# Reading the interface of a minibinder for an MPN domain protein

The starting design is a 63-residue minibinder that rests two helices, and the loop between them, against an MPN domain-containing protein from Chloroflexota. Every structure and binding effect described here is computed rather than measured.

Target sequence: MESLKLLRRHLQEMQDHIFQNLPEEACGMLGGRENQVNVVIPITNQAHSPVRYYMEPVEMLKAFEWLEEIQMEMIATFHSHPLGPLQPSETDIQEFAYPGTAMLIWSPVYENHWDVKGFIIEGSDYREIPLIVLES

Starting design: LDRSLSRRARRRARLGDKVARQQGITEEDVRRLVEYFMETSGNEDNTDEERRALIEELFALIQ

Co-folded model of the target and the binder:
Amino acid sequence: MESLKLLRRHLQEMQDHIFQNLPEEACGMLGGRENQVNVVIPITNQAHSPVRYYMEPVEMLKAFEWLEEIQMEMIATFHSHPLGPLQPSETDIQEFAYPGTAMLIWSPVYENHWDVKGFIIEGSDYREIPLIVLES
Amino acid sequence: LDRSLSRRARRRARLGDKVARQQGITEEDVRRLVEYFMETSGNEDNTDEERRALIEELFALIQ
């Protein structure tokens, strides 16, 4: 995957979920086809922690079932780093088990300003990919 | 009717494996997944046997 395409409303949906859960990390799944995001699926962070996340397993299962029913797939995950940094941790790199699936990370970059970046995990490393925000 | 035993159960086991791969899951998480599968299954007699087969396959796949 060389880029991820999404709508401005998808960004807003992720941000709303993240802000509703502060100061805890928030997480979820992005469903779509190829490299186009079609749905944002917020998932409960079962860890209830500002420094780690663990997606609630039944919610994840329901999301995978639903995506199959609508003939889409998980093309990305997203989670937040409220304490930074705006990049994958070593744990994120080592534990990510979905080759070719993007990882989106949200983090504050300066006071009251959040940014998001997309990454592809490659072995023990990662590369950033462009997020292409489509307008109507 | 196709009596392909465990076809729905095999799909659900594959989905449970997808969950486990992402973040690892505990035995307690497996029990909750199994409860969800049992709650969403039909009420036919053969369905009960399929539910038990799903439980066995799910535990085997994520251990």

The binder's first helix lays Leu15, Lys18 and Val19 across a hydrophobic patch made of target Pro57, Met60, Leu61 and Phe64, while its Arg11 and Arg12 pair with target Glu68 and Glu65. The loop meets target Tyr54, Met55 and Tyr98. From the second helix, binder Asp29 and Arg32 make polar contacts, and Leu33, Tyr36 and Phe37 gather around target Val58 and Leu61. Each mutant is made from the best design so far, called the parent, and compared with it.

## The hydrophobic face of the first helix

Val19→Glu puts an acid in place of a binder side chain that nestles among target Pro57, Met60, Leu61 and Phe64. What happens to predicted binding is that it drops sharply. The mutant has no reliable placement on the target, probably because burying a charge on this oily patch is costly.

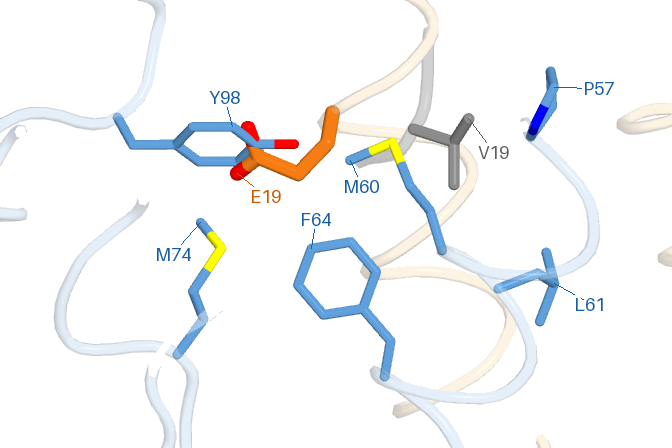
Val19→Glu on the parent's pose near target Pro57, Met60, Leu61 and Phe64, with the old side chain gray, the new one orange and target residues blue. In every panel, a dashed line is a polar contact in that particular model; the text counts only contacts that most of the models share.

Leu15→Asp changes the binder residue one turn away, which lies against target Leu61, Phe64 and Glu65. Think of it as a large downgrade to predicted binding. No convincing complex emerges. Aspartate plausibly gives up nonpolar packing while bringing a negative charge close to Glu65.

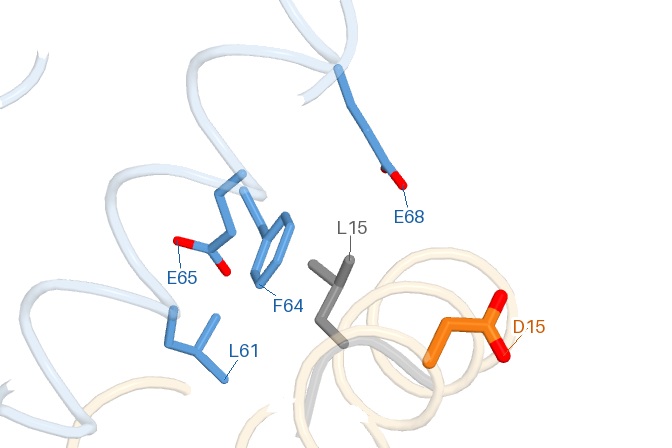
Leu15→Asp on the parent's pose, beside target Leu61, Phe64, Glu65 and Glu68.

Val19→Tyr offers an aromatic ring to the valine's partners, including target Met60 and Phe64. The prediction for this mutant: likely a far poorer binder than the parent. Its position is uncertain, but the result suggests that a space suited to valine cannot take something so bulky.

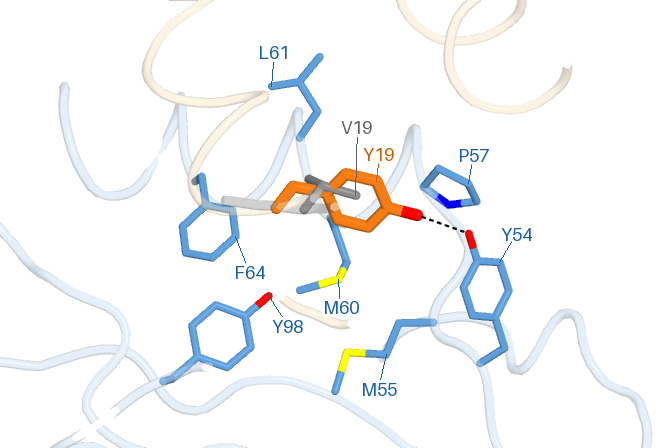
Val19→Tyr with target Tyr54, Pro57, Met60, Leu61 and Phe64.

## Both helices around the central patch

Asp29→Lys reverses a charge on the binder's second helix, where the aspartate hydrogen-bonds to target Tyr54 and touches Pro57. Per the model, binding moves downward relative to the parent. The new contacts cannot be read with confidence, though a long lysine is unlikely to reproduce the short acid's hydrogen bond.

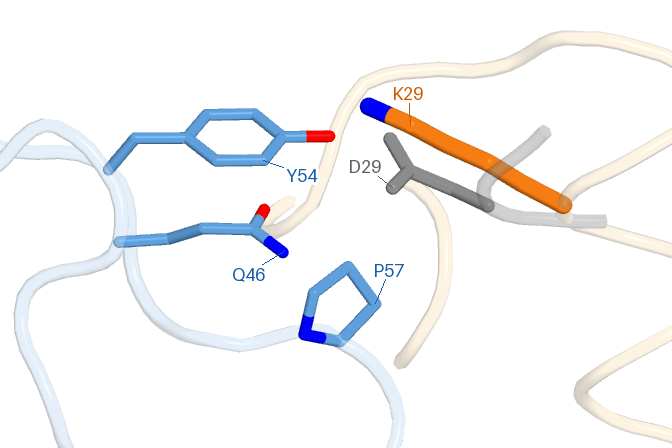
Asp29→Lys on the parent's pose, near target Gln46, Tyr54 and Pro57.

Val19→Lys brings a positive charge to the valine's seat among target Pro57, Met60, Leu61 and Phe64. With the parent as the baseline, it greatly lowers computed affinity. The binder finds no clear docking position, and this patch seems to welcome a base no more than an acid.

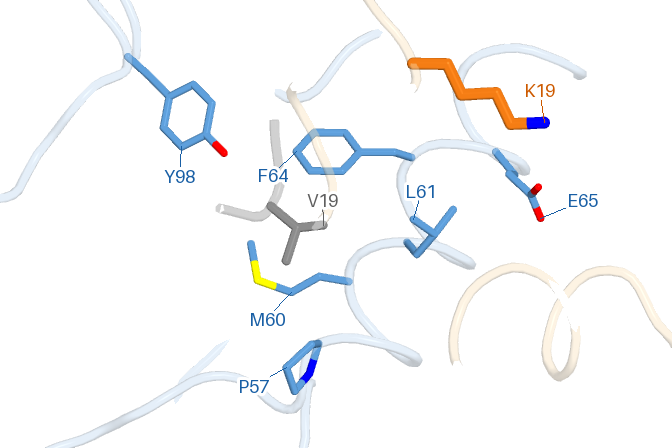
Val19→Lys on the parent's pose, among target Pro57, Met60, Leu61 and Phe64.

Tyr36→Ile replaces a binder ring that leans on target Val58 and Lys62 and hydrogen-bonds to Glu65. Once it is introduced, the design is predicted to become a much weaker binder. There is no dependable pose to inspect, but isoleucine lacks both tyrosine's reach and its polar tip, and either could matter.

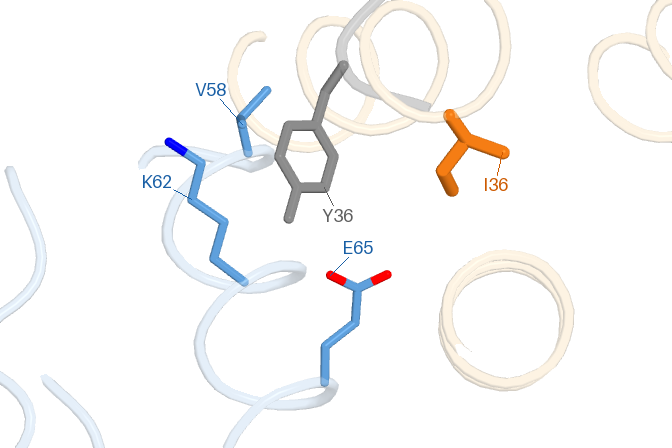
Tyr36→Ile on the parent's pose, facing target Val58, Lys62 and Glu65.

Lys18→Arg exchanges one base for another where the binder touches target Phe64 and makes a backbone hydrogen bond with Tyr98. What happens to modelled binding is that it stays about where it was, so the parent keeps lysine. Arginine preserves both contacts, presumably because it has a similar hydrocarbon stem.

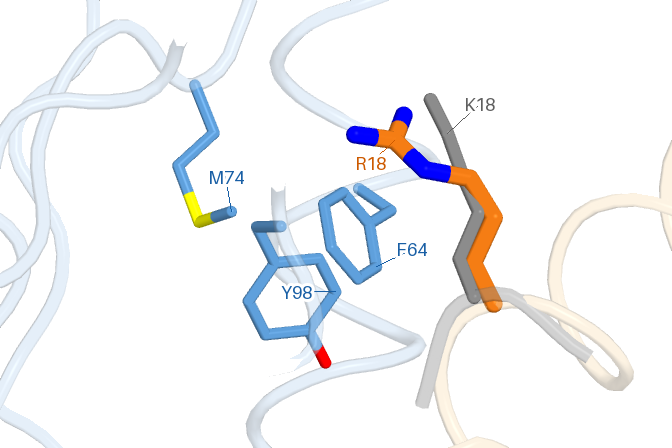
Lys18→Arg beside target Phe64, Met74 and Tyr98.

Val19→Thr keeps the branched shape that sits against target Met60, Leu61 and their neighbors, but trades a methyl for a hydroxyl. Think of this as a severe downgrade to expected binding. The complex is poorly defined. Since the size hardly changes, the likely lesson is that this spot needs nonpolar chemistry as well as a good fit.

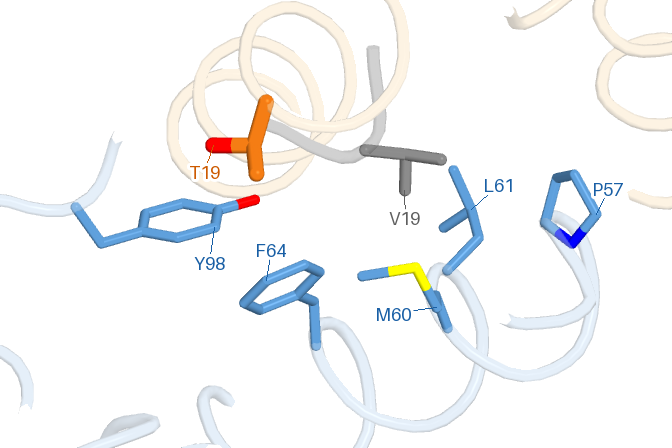
Val19→Thr on the parent's pose, with target Pro57, Met60, Leu61 and Phe64.

Leu33→Glu places a charge where the binder's second helix covers target Pro57, Val58 and Leu61. The computed verdict: likely a poorer binder than the parent. No trustworthy arrangement results, perhaps because glutamate must shed water to lie on a surface that offers it no polar partner.

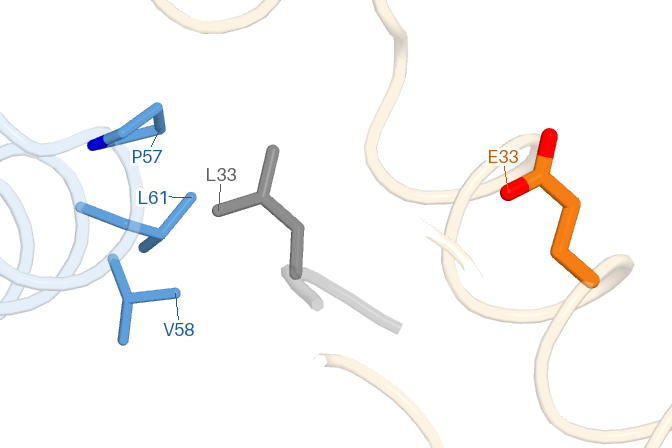
Leu33→Glu on the parent's pose, against target Pro57, Val58 and Leu61.

## The connecting loop

Gln23→Pro alters a binder loop residue that contacts target Tyr54 and Met55 and hydrogen-bonds to the Met55 backbone. Per the model, binding moves upward, and this mutant becomes the parent. Proline gives up those contacts and rests against target Glu95. Its ring restricts the backbone, so it may hold the loop in a shape that suits the target.

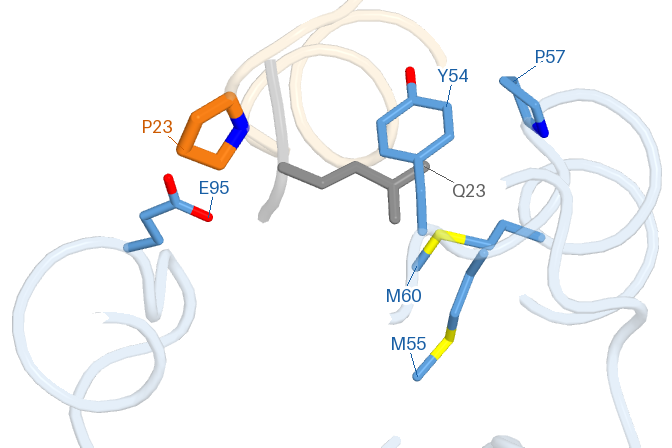
Gln23→Pro with target Tyr54, Met55, Pro57, Met60 and Glu95.

## Along the second helix

Tyr36→Glu removes a ring that, in the Pro23 parent, touches target Val58, Leu61, Lys62 and Glu65 and hydrogen-bonds to Glu65. Against that baseline, the substitution lowers predicted affinity. Glutamate still reaches Val58 and Leu61 and forms a salt bridge with Lys62. Elsewhere, binder Arg12 pairs with Glu65, while binder Asp29 loses a hydrogen bond to target Gln46. The new salt bridges apparently do not repay the lost ring and hydrogen bonds.

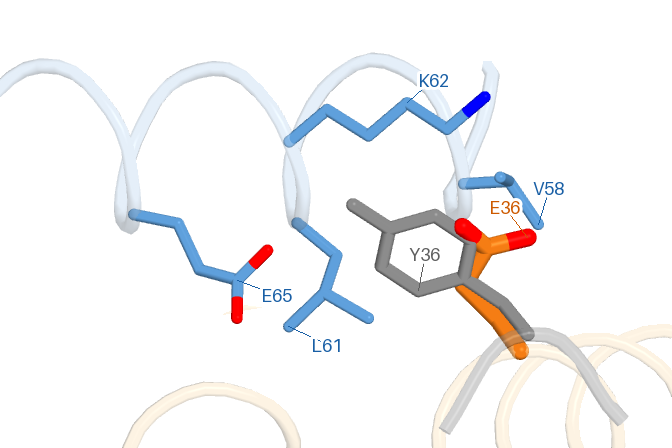
Tyr36→Glu beside target Val58, Leu61, Lys62 and Glu65.

Leu33→Gln sets a neutral amide where leucine covers target Pro57, Val58 and Leu61. Once it is in place, the design is expected to bind far more weakly. It has no well-defined pose. Taken with the glutamate mutant, this suggests that polarity is unwelcome here even without a charge.

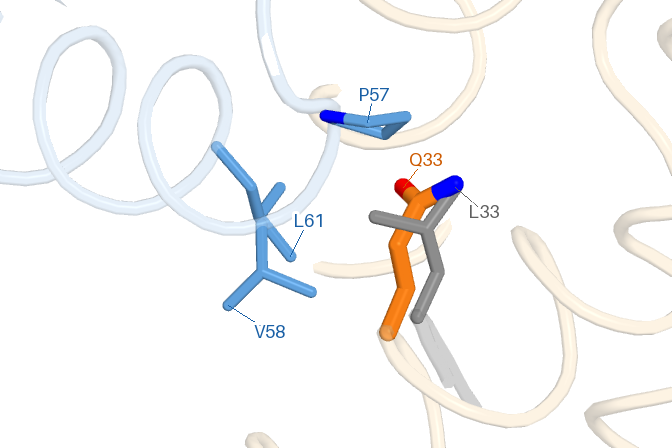
Leu33→Gln near target Pro57, Val58 and Leu61.

Asp29→Lys comes up again, now in a parent whose aspartate hydrogen-bonds to both target Gln46 and Tyr54 and touches Pro57. What happens to computed binding is that it falls steeply. The placement is again unreliable. The aspartate's added bond to Gln46 may help explain the larger penalty.

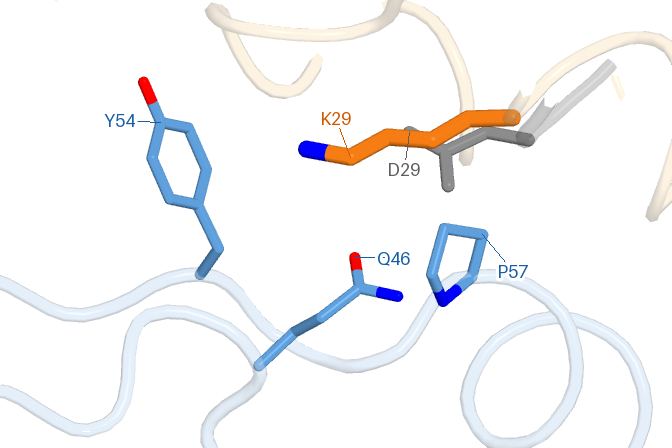
Asp29→Lys with target Gln46, Tyr54 and Pro57.

Phe37→Ala trims away a binder ring that touches target Leu61. Think of it as roughly neutral for predicted binding, so phenylalanine stays. Alanine makes no lasting contact, and binder Tyr36 stops packing against target Glu65 as binder Arg12 forms a salt bridge with that acid. The ring may be peripheral, or the new pairing may offset its loss.

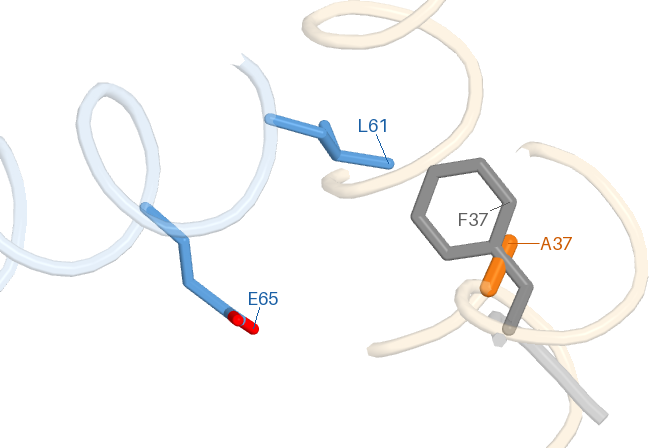
Phe37→Ala beside target Leu61 and Glu65.

## The middle of the first helix

Gly16→Arg adds a long, charged side chain where the binder only grazes target Leu61. The prediction here: likely a far better binder than the parent, which it replaces.

The arginine has no persistent contact with the target, so its own contacts do not explain the gain. Around it, binder Arg10 takes over target Glu68 from Arg11, which now pairs with target Glu65. Binder Arg14 settles on target Leu61, and binder Leu15 leaves target Phe64 and Glu65. The first helix appears to have shifted, perhaps because arginine needs more room than glycine or better stabilizes a helix.

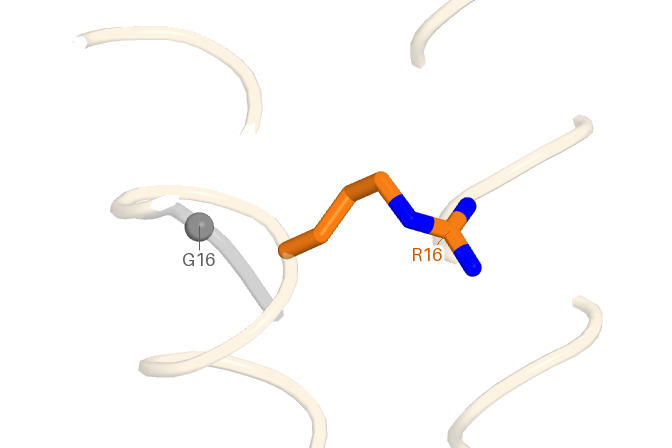
Gly16→Arg, with the old binder laid onto the new pose and no target residue close enough to draw.

Lys18→Leu removes the charge from a binder residue that now lies against target Met60 and Phe64. Per the model, binding moves upward from the parent, and the substitution is kept. Leucine holds both contacts and adds target Leu61. Binder Arg7 also gains a salt bridge with target Glu69, while binder Gln22 loses touch with target Pro57. A branched hydrocarbon probably matches this oily patch better than lysine does.

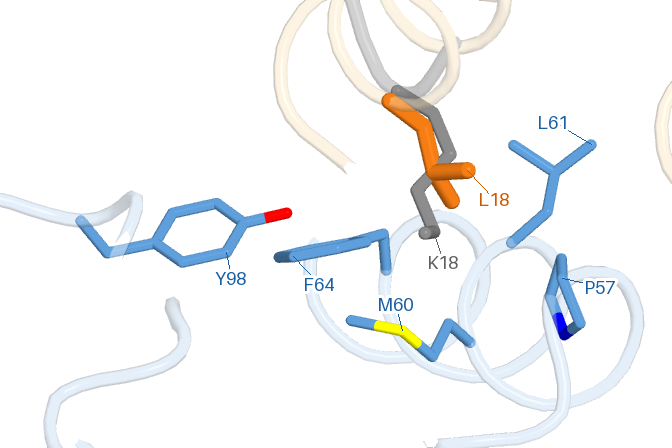
Lys18→Leu among target Pro57, Met60, Leu61, Phe64 and Tyr98.

## The interface as a whole

The best design is Gly16→Arg + Lys18→Leu + Gln23→Pro. It is predicted to bind far better than the start, with a confidently modelled interface.

Final sequence: LDRSLSRRARRRARLRDLVARQPGITEEDVRRLVEYFMETSGNEDNTDEERRALIEELFALIQ

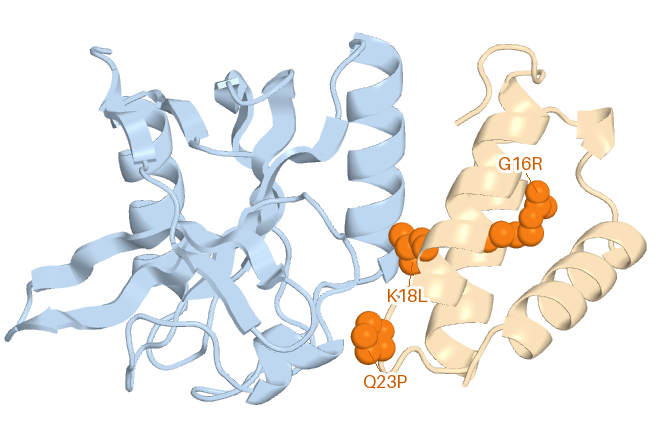
The final complex, with the target pale blue, the binder pale orange and the side chains that differ from the start as orange spheres.

The predictions favor nonpolar cover for target Pro57, Val58, Met60, Leu61 and Phe64, supplied in the final binder largely by Leu18 and Leu33. In the starting arrangement, the first helix relies on Leu15 and a small, nonpolar Val19. Neither is among the final design's main contacts, so their requirements may not carry over.

Around that center, the predictions favor binder Asp29 for hydrogen bonds to target Gln46 and Tyr54, and Tyr36 for broad packing and a hydrogen bond to target Glu65. Binder arginines 7, 10, 11 and 32 meet target glutamates 69, 68, 65 and 56, respectively, although no mutant tests them directly. Proline at binder position 23 and arginine at 16 are also favored, possibly for shaping the binder, while the ring at 37 looks dispensable.

The changes predicted to cost binding, and so to avoid, are polar residues at binder position 33, lysine at 29, and isoleucine or glutamate at 36. Wherever the first helix sits as it does at the start, the same goes for aspartate at 15 and for charged, polar or bulky side chains at 19.